Client: The target is a nuclear transport factor 2 family protein from Labrys: MSHATANKAILENAYRRWNETRGDSVEELLDICAEEILWGSLAGGVKPLAFTAKAVGKSDVRNYFEGLLAAWSMNYYNVDYFVAEDDRVVVVGSTKWTNKQTGKACETPKTDIWRFRDGRAIEFFEYYDTAQILDAAKP

The starting binder is a nanobody: QVQLVESGGGLVQPRGSLRLSCAASGFSLSTYTASWYRQAPGKEREMVSTISRSGRYINYSDSVKGRFTISRDNAKNTVYLHMNSLKPEDTAVYYCNAGNILDGPWGQGTQVTVSS

Predicted complex (target, then binder):
């Protein structure tokens, strides 16, 4: 099994679990991460999405998930396909989340880019429609 | 059996205080975001407060901000809502939830009634 194929298989299981548990499988995602992972999000920490600020290391990634799940409930996370080459895996799909305070939902296309070393994720960046997320977070 | 049980509701005068408790059994609350919601007669259920599993992130609805305080004691498997400066508009059944609230189910809740 190539490194790309093995890395893809890790993420196939993690994303299936992420959707099945509606976001409660945080520890499984953290177990994929290297201790010094670089974790980014397109919203970049803009309020009220402060938890999306650049994260360095698993401790910061844990805080990202805590902020996400404190404010939002997952309706679904669908993966359309994976692209794996060398040490990178790109996950393409869509996701829908409801803001707990506003009751508004955001449904957005989603692209996640992962980089692996020795079977552990060392980089992550997520791309999505930040306008839709910010609009759902406002009254 | 997995269960969340709300308690501590009652009848209280305006500007009074109450402490609600949400006790979990059959699972560990420490791995979940906990939430309080409320529903007044004829109205939709609305968010009151959320607290992340470590307590690092806390959210309040604008209508309760500054008056209510959410907390958790993971060792006791319990989440609390301290309600101060109560108003008649706070009259509702209060519900707690752990994890993704869209999945339900919701329990019976605890009634809070603030006399006018």
């Amino acid at each position: 099994m190539s490194h790309a194929t093995a890395n893809k298989a890790i993420l196939e299981n993690a994303y299936r679990r992420w959707n099945e548990t509606r976001g409660d499988s945080v520890e499984e995602l953290l177990d994929i991460c290297a201790e010094e992972i670089l974790w980014g999000s397109l919203a970049g920490g803009v309020k009220p999405l402060a938890f999306t600020a650049k994260a360095v290391g698993k401790s910061d990634v844990r805080n990202y998930f805590e902020g996400l799940l404190a404010a939002w409930s997952m309706n679904y996370y669908n993966v359309d396909y994976f692209v794996a080459e060398d040490d990178r895996v790109v996950v393409v799909g869509s996701t829908k989340w409801t803001n707990k305070q506003t009751g508004k939902a955001c449904e957005t296309p989603k692209t996640d880019i992962w980089r692996f070393r020795d079977g552990r994720a060392i980089e992550f960046f997520e791309y999505y429609d930040t306008a839709q997320i910010l609009d759902a977070a406002k009254p | 059996q997995v269960q969340l049980v709300e308690s501590g509701g009652g009848l209280v005068q305006p500007r009074g205080s109450l402490r609600l408790s949400c006790a979990a059994s059959g699972f560990s609350l420490s791995t979940y975001t906990a939430s309080w919601y409320r529903q007044a007669p004829g109205k939709e259920r609305e968010m009151v407060s959320t607290i992340s599993r470590s307590g690092r992130y806390i959210n309040y609805s604008d209508s309760v901000k500054g008056r209510f305080t959410i907390s958790r004691d993971n060792a006791k498997n319990t989440v609390y809502l301290h309600m101060n400066s109560l108003k008649p508009e706070d009259t509702a059944v209060y519900y707690c939830n752990a994890g993704n609230i869209l999945d339900g189910p919701w329990g019976q809740g605890t009634q809070v009634t603030v006399s006018s």

Where do they meet?

Consultant: On the target's helical residues around Glu66 and Ala70, strand residues including Ser73, and loop residues Arg22, Lys100 and Gln101. Numbering is sequential along each chain, with no antibody scheme. Every structure and outcome here comes from computation rather than an assay. Each round edits the baseline, the best binder so far.

Client: True or false: serine in place of Tyr32, in CDR1, weakens binding.

Consultant: False; predicted binding is far better. Tyrosine rests against target Asp24, whereas serine has no lasting contact, and binder Gly99 gains a backbone hydrogen bond to target Lys100. Removing the ring may let CDR3 settle closer. Ser32 joins the baseline.

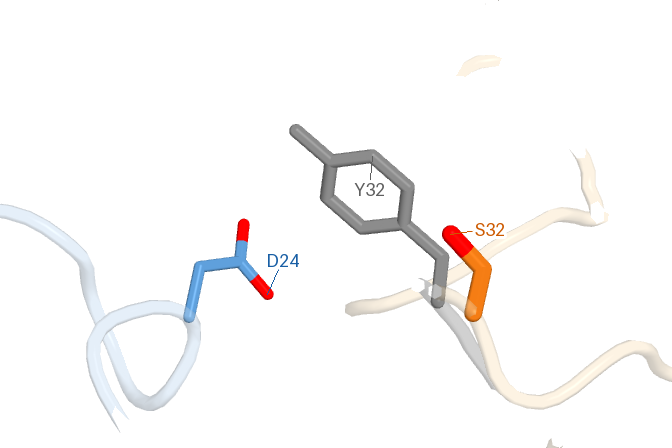
Serine in place of Tyr32 near target Asp24, with the old side chain gray, the new orange and the target blue. Each close-up shows one of several predicted models, with close polar atoms joined by dashes; the text follows the consensus of the predictions, so the two can differ.

Client: Does phenylalanine in place of Tyr57, in CDR2, compromise binding?

Consultant: Yes, severely, in the prediction. Tyrosine lies against target Phe51, Asn63, Glu66 and Gly67 and hydrogen-bonds to Asn63's backbone. Phenylalanine gives no reliable pose, suggesting the hydroxyl matters.

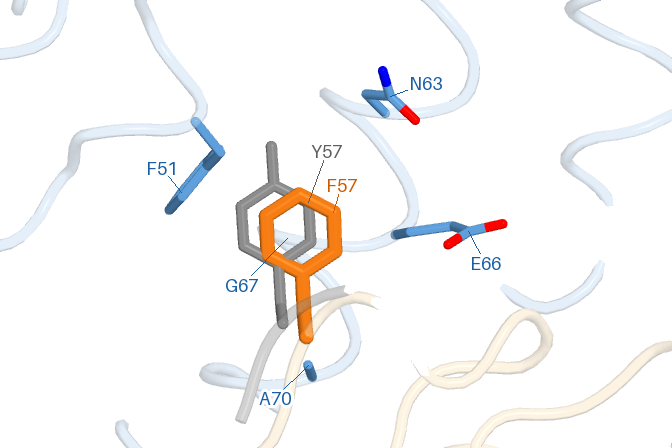
Phenylalanine in place of Tyr57, with target Phe51, Asn63, Glu66 and Gly67.

Client: Is binding impaired by glutamine in place of Thr33, in CDR1?

Consultant: Yes, it's predicted to suffer. Threonine touches target Leu69 and Ala70, hydrogen-bonding to Leu69's backbone. Glutamine, perhaps too long, holds neither, and binder Ser54 loses its backbone bond to target Glu66.

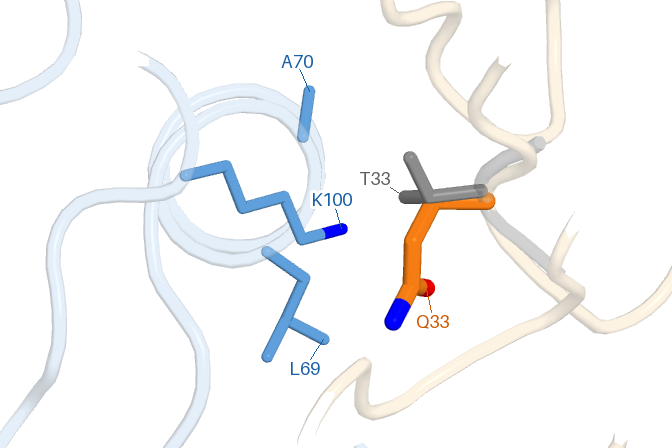
Glutamine in place of Thr33, with target Leu69, Ala70 and Lys100.

Client: Any benefit from asparagine in place of Ile101, in CDR3?

Consultant: None; it's a predicted liability. Isoleucine leans on target Lys100 and makes a backbone bond to target Ser73; asparagine keeps neither. Binder Asn100 shifts its contacts, while binder Tyr37 and Gly99 lose their bonds to Lys100. The hydrophobic side chain probably steadies the loop.

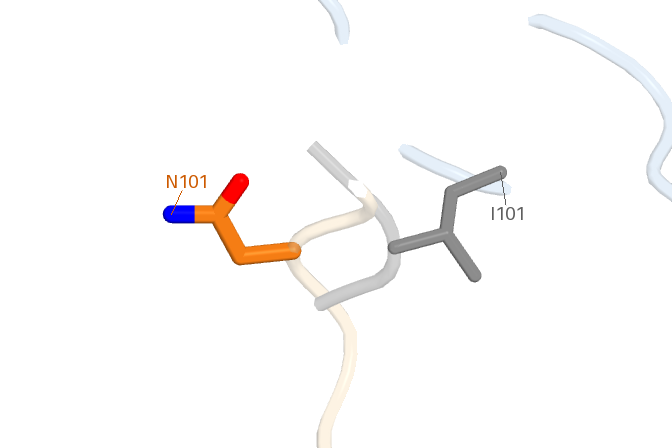
Asparagine in place of Ile101, with the old binder overlaid on the new pose.

Client: Does leucine in place of Ser52, in CDR2, do anything?

Consultant: Yes, it greatly weakens modelled binding, leaving no credible pose. Serine hydrogen-bonds to target Glu66; leucine's side chain cannot, and probably crowds the helix.

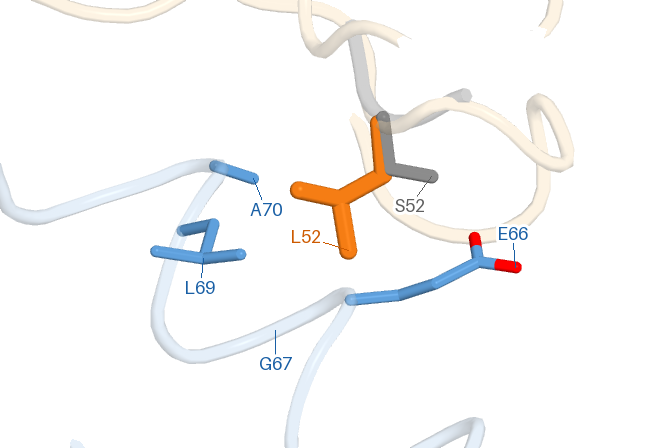
Leucine in place of Ser52, overlaid on the earlier pose near target Glu66.

Client: True or false: glutamate in place of Asn100, in CDR3, weakens binding.

Consultant: True, the prediction is much worse, with no dependable pose. Asparagine hydrogen-bonds to the backbone of target Arg22 and Met74. Glutamate is longer and lacks a side-chain donor, which may explain it.

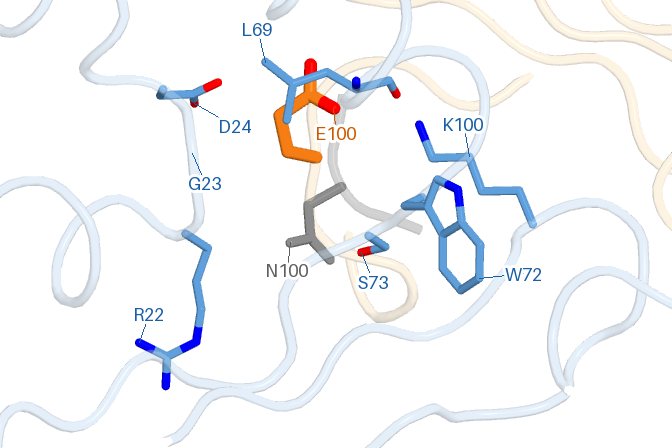
Glutamate in place of Asn100, with target residues including Arg22 and Ser73.

Client: Does valine in place of Asp103, in CDR3, compromise binding?

Consultant: Yes, predicted binding falls. A salt bridge with target Arg22 becomes simple packing against it. A wholly nonpolar side chain may suit that charged neighbor poorly.

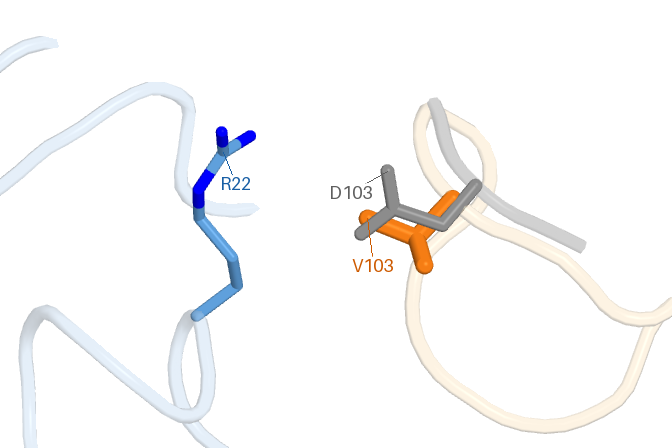
Valine in place of Asp103, beside target Arg22.

Client: Is binding impaired by tyrosine in place of Ser54, in CDR2?

Consultant: Yes, heavily, as modelled. Serine bonds to target Glu66 through both backbone and side chain. Tyrosine keeps only the backbone bond and touches target Arg62, while binder Tyr57 stops packing against target Phe51 and Asn63. The bulk seems to disturb the loop.

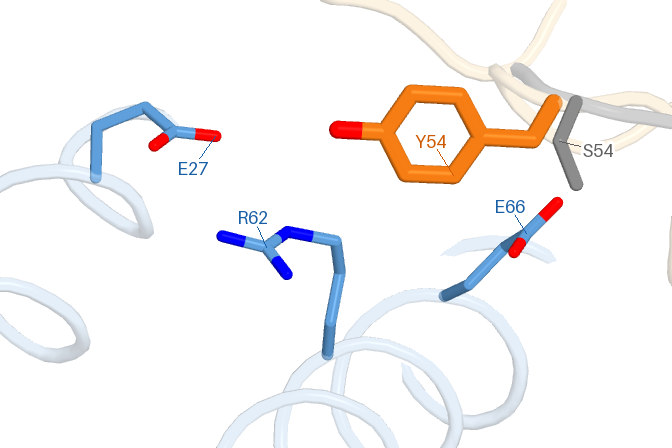
Tyrosine in place of Ser54, with target Glu27, Arg62 and Glu66.

Client: Any benefit from histidine in place of Tyr57?

Consultant: None; it's a large predicted liability, without a trustworthy pose. Histidine is polar but shorter, so it probably cannot both cover the target helix and reach Asn63's backbone as tyrosine does.

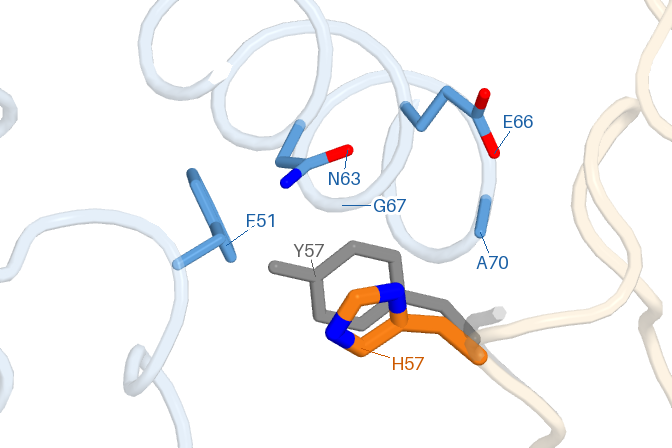
Histidine in place of Tyr57, overlaid on the earlier pose near target Phe51, Asn63 and Glu66.

Client: Does glycine in place of Ser54 do anything?

Consultant: Yes, it weakens computed binding. The backbone bond to target Glu66 survives but the side-chain bond goes, and binder Tyr57 leaves target Phe51. Smallness alone is apparently insufficient.

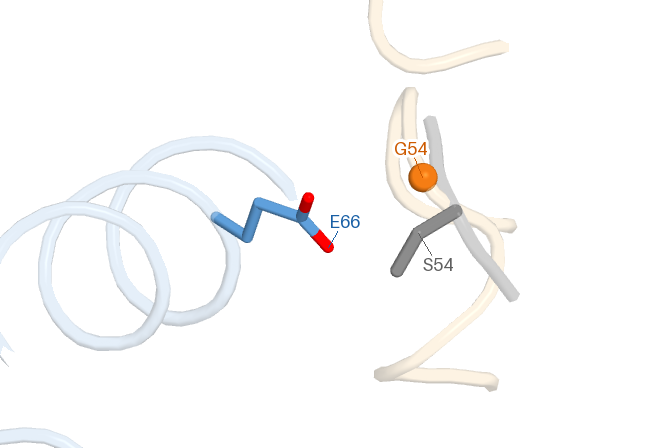
Glycine in place of Ser54, beside target Glu66.

Client: True or false: histidine in place of Ser54 weakens binding.

Consultant: True, by a wide predicted margin. Histidine touches target Glu66 but makes neither of serine's bonds, and binder Arg53 loses its salt bridge to target Glu27. Again, a ring seems to unsettle its neighbors.

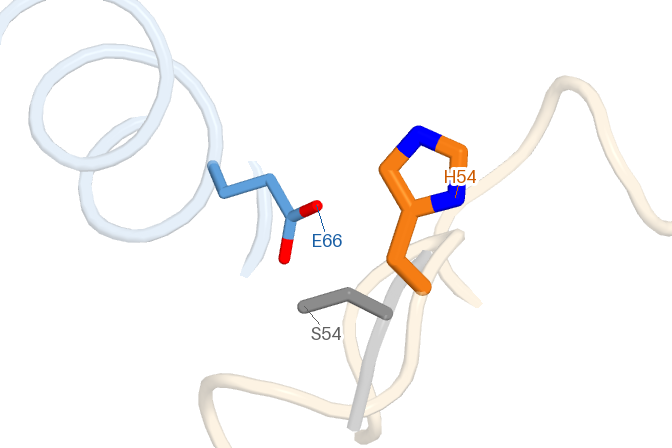
Histidine in place of Ser54, beside target Glu66.

Client: Does lysine in place of Thr50, in CDR2, compromise binding?

Consultant: Yes, predicted binding drops sharply. Threonine bonds to target Ala70's backbone and touches target Lys100. With lysine, the binder docks differently, and this residue meets target Tyr76 and Asn78. A long positive chain may fit badly beside Lys100.

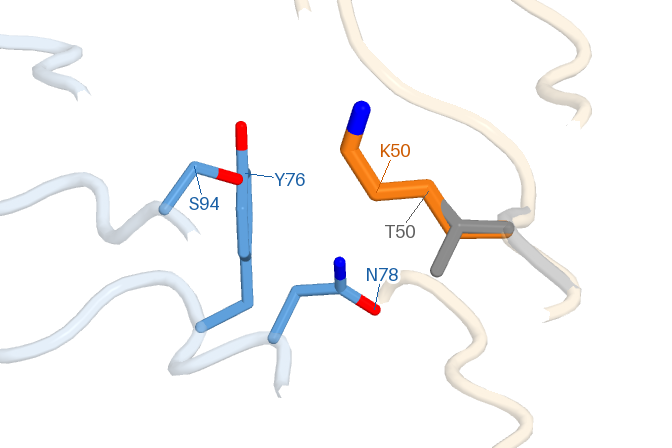
Lysine in place of Thr50 near target Tyr76 and Asn78, with the old binder overlaid on the new pose.

Client: Is binding impaired by threonine in place of Arg53, in CDR2?

Consultant: Yes, badly in the model, and the pose becomes uncertain. Arginine, though near the like charge of target Arg62, forms a salt bridge with target Glu27 and lies against Glu66. Threonine presumably lacks the necessary reach and charge.

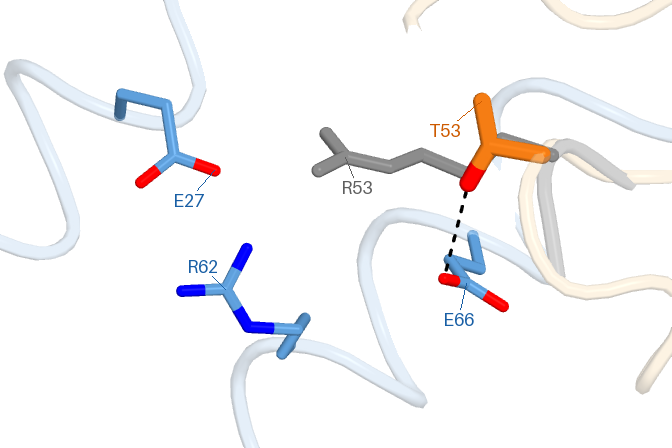
Threonine in place of Arg53, with target Glu27, Arg62 and Glu66.

Client: Any benefit from glycine in place of Leu102, in CDR3?

Consultant: None; the predicted loss is large, and no convincing pose emerges. Leucine covers target Ser73 and Asn75. Glycine removes that packing and may loosen the loop.

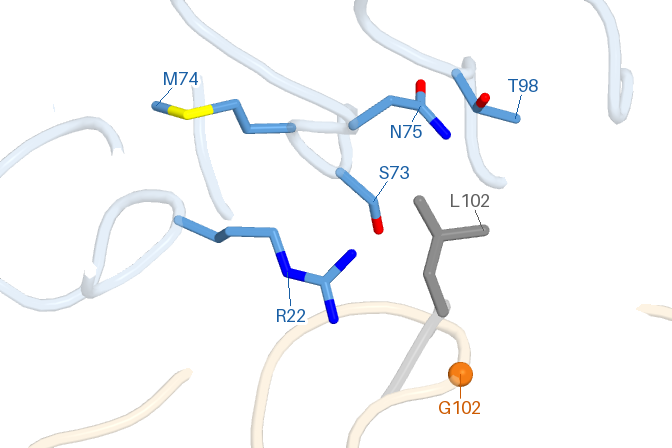
Glycine in place of Leu102, with target residues including Ser73 and Asn75.

Client: Does glycine in place of Asp103 do anything?

Consultant: Yes, expected binding is far weaker, with no clear pose. The salt bridge partner for target Arg22 goes, and unlike valine, glycine has no side chain to offer instead.

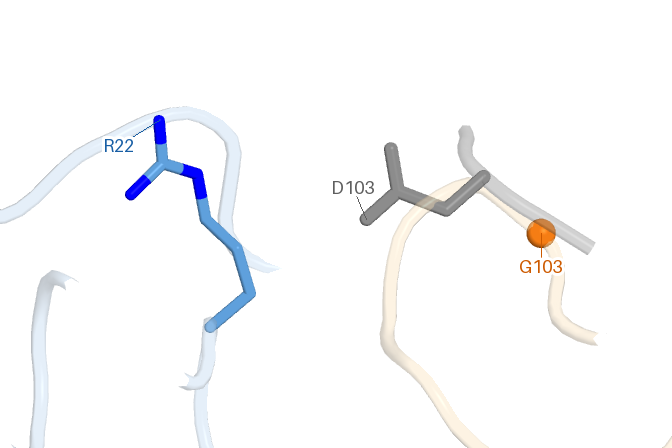
Glycine in place of Asp103, beside target Arg22.

Client: True or false: glutamine in place of Gly99, in CDR3, weakens binding.

Consultant: True, it's predicted to bind far less well, without a settled pose. Glycine's backbone bonds to target Lys100, and that close approach may leave no room for glutamine.

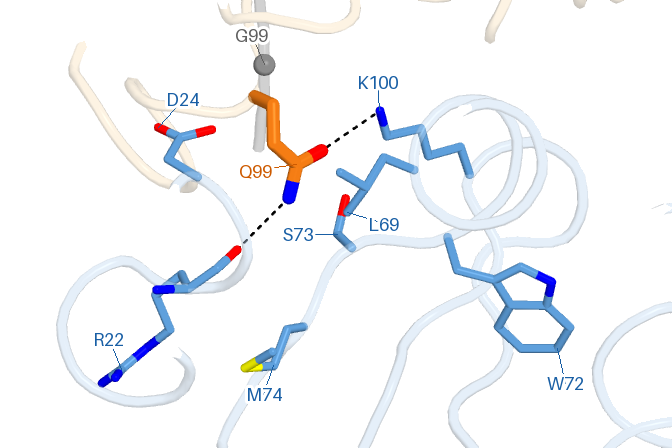
Glutamine in place of Gly99, with target residues including Ser73, Met74 and Lys100.

Client: Does threonine in place of Asp103 compromise binding?

Consultant: No, it's a large predicted improvement. Threonine trades the salt bridge for packing against target Arg22, so the charge is dispensable. Valine does likewise and fares worse, so contacts don't explain the gain, though the hydroxyl may help. Thr103 joins the baseline.

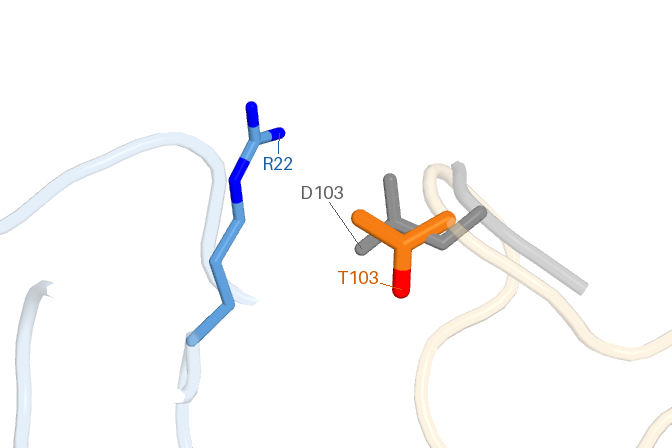
Threonine in place of Asp103, beside target Arg22.

Client: Is binding impaired by aspartate in place of Ser54?

Consultant: Yes, predicted binding declines. Serine's two bonds to target Glu66 give way to a likely repulsion between negative charges. Binder Ser52 also loses its bond to Glu66, and binder Arg53's new salt bridge there apparently doesn't compensate.

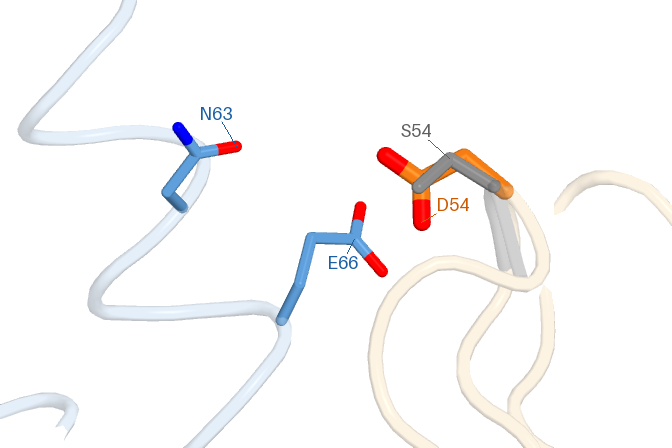
Aspartate in place of Ser54, with target Asn63 and Glu66.

Client: Which design comes out best?

Consultant: The one carrying Ser32 and Thr103, with a confidently modelled interface and far better predicted binding than the start: QVQLVESGGGLVQPRGSLRLSCAASGFSLSTSTASWYRQAPGKEREMVSTISRSGRYINYSDSVKGRFTISRDNAKNTVYLHMNSLKPEDTAVYYCNAGNILTGPWGQGTQVTVSS

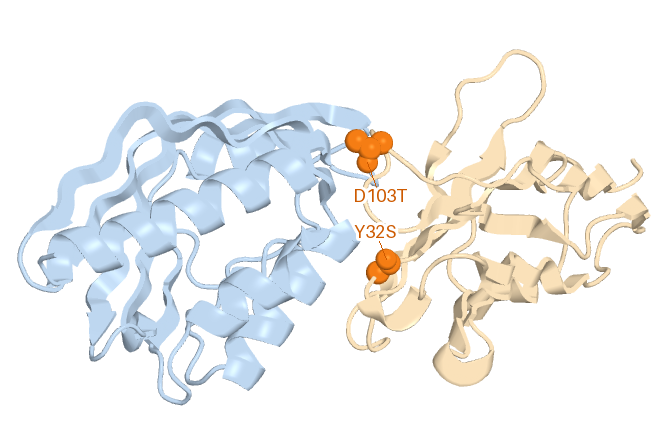
The final complex, target pale blue and binder pale orange, with Ser32 and Thr103 as orange spheres.

Client: What does this target want from a binder?

Consultant: The predictions favor small hydroxyl side chains along its helix: binder Ser52 and Ser54 at target Glu66, and Thr33 and Thr50 at the backbone of target Leu69 and Ala70. Binder Arg53 supplies a long positive partner for target Glu27, and Tyr57 both a ring and a hydroxyl.

In CDR3, they favor compact Gly99, Asn100's neutral amide, hydrophobic Ile101 and Leu102, and threonine at 103 against target Arg22. In CDR1, serine beats tyrosine at 32. They disfavor bulk at binder positions 33, 50, 52, 54 and 99, negative charge at 54 and 100, and glycine at 54, 102 and 103.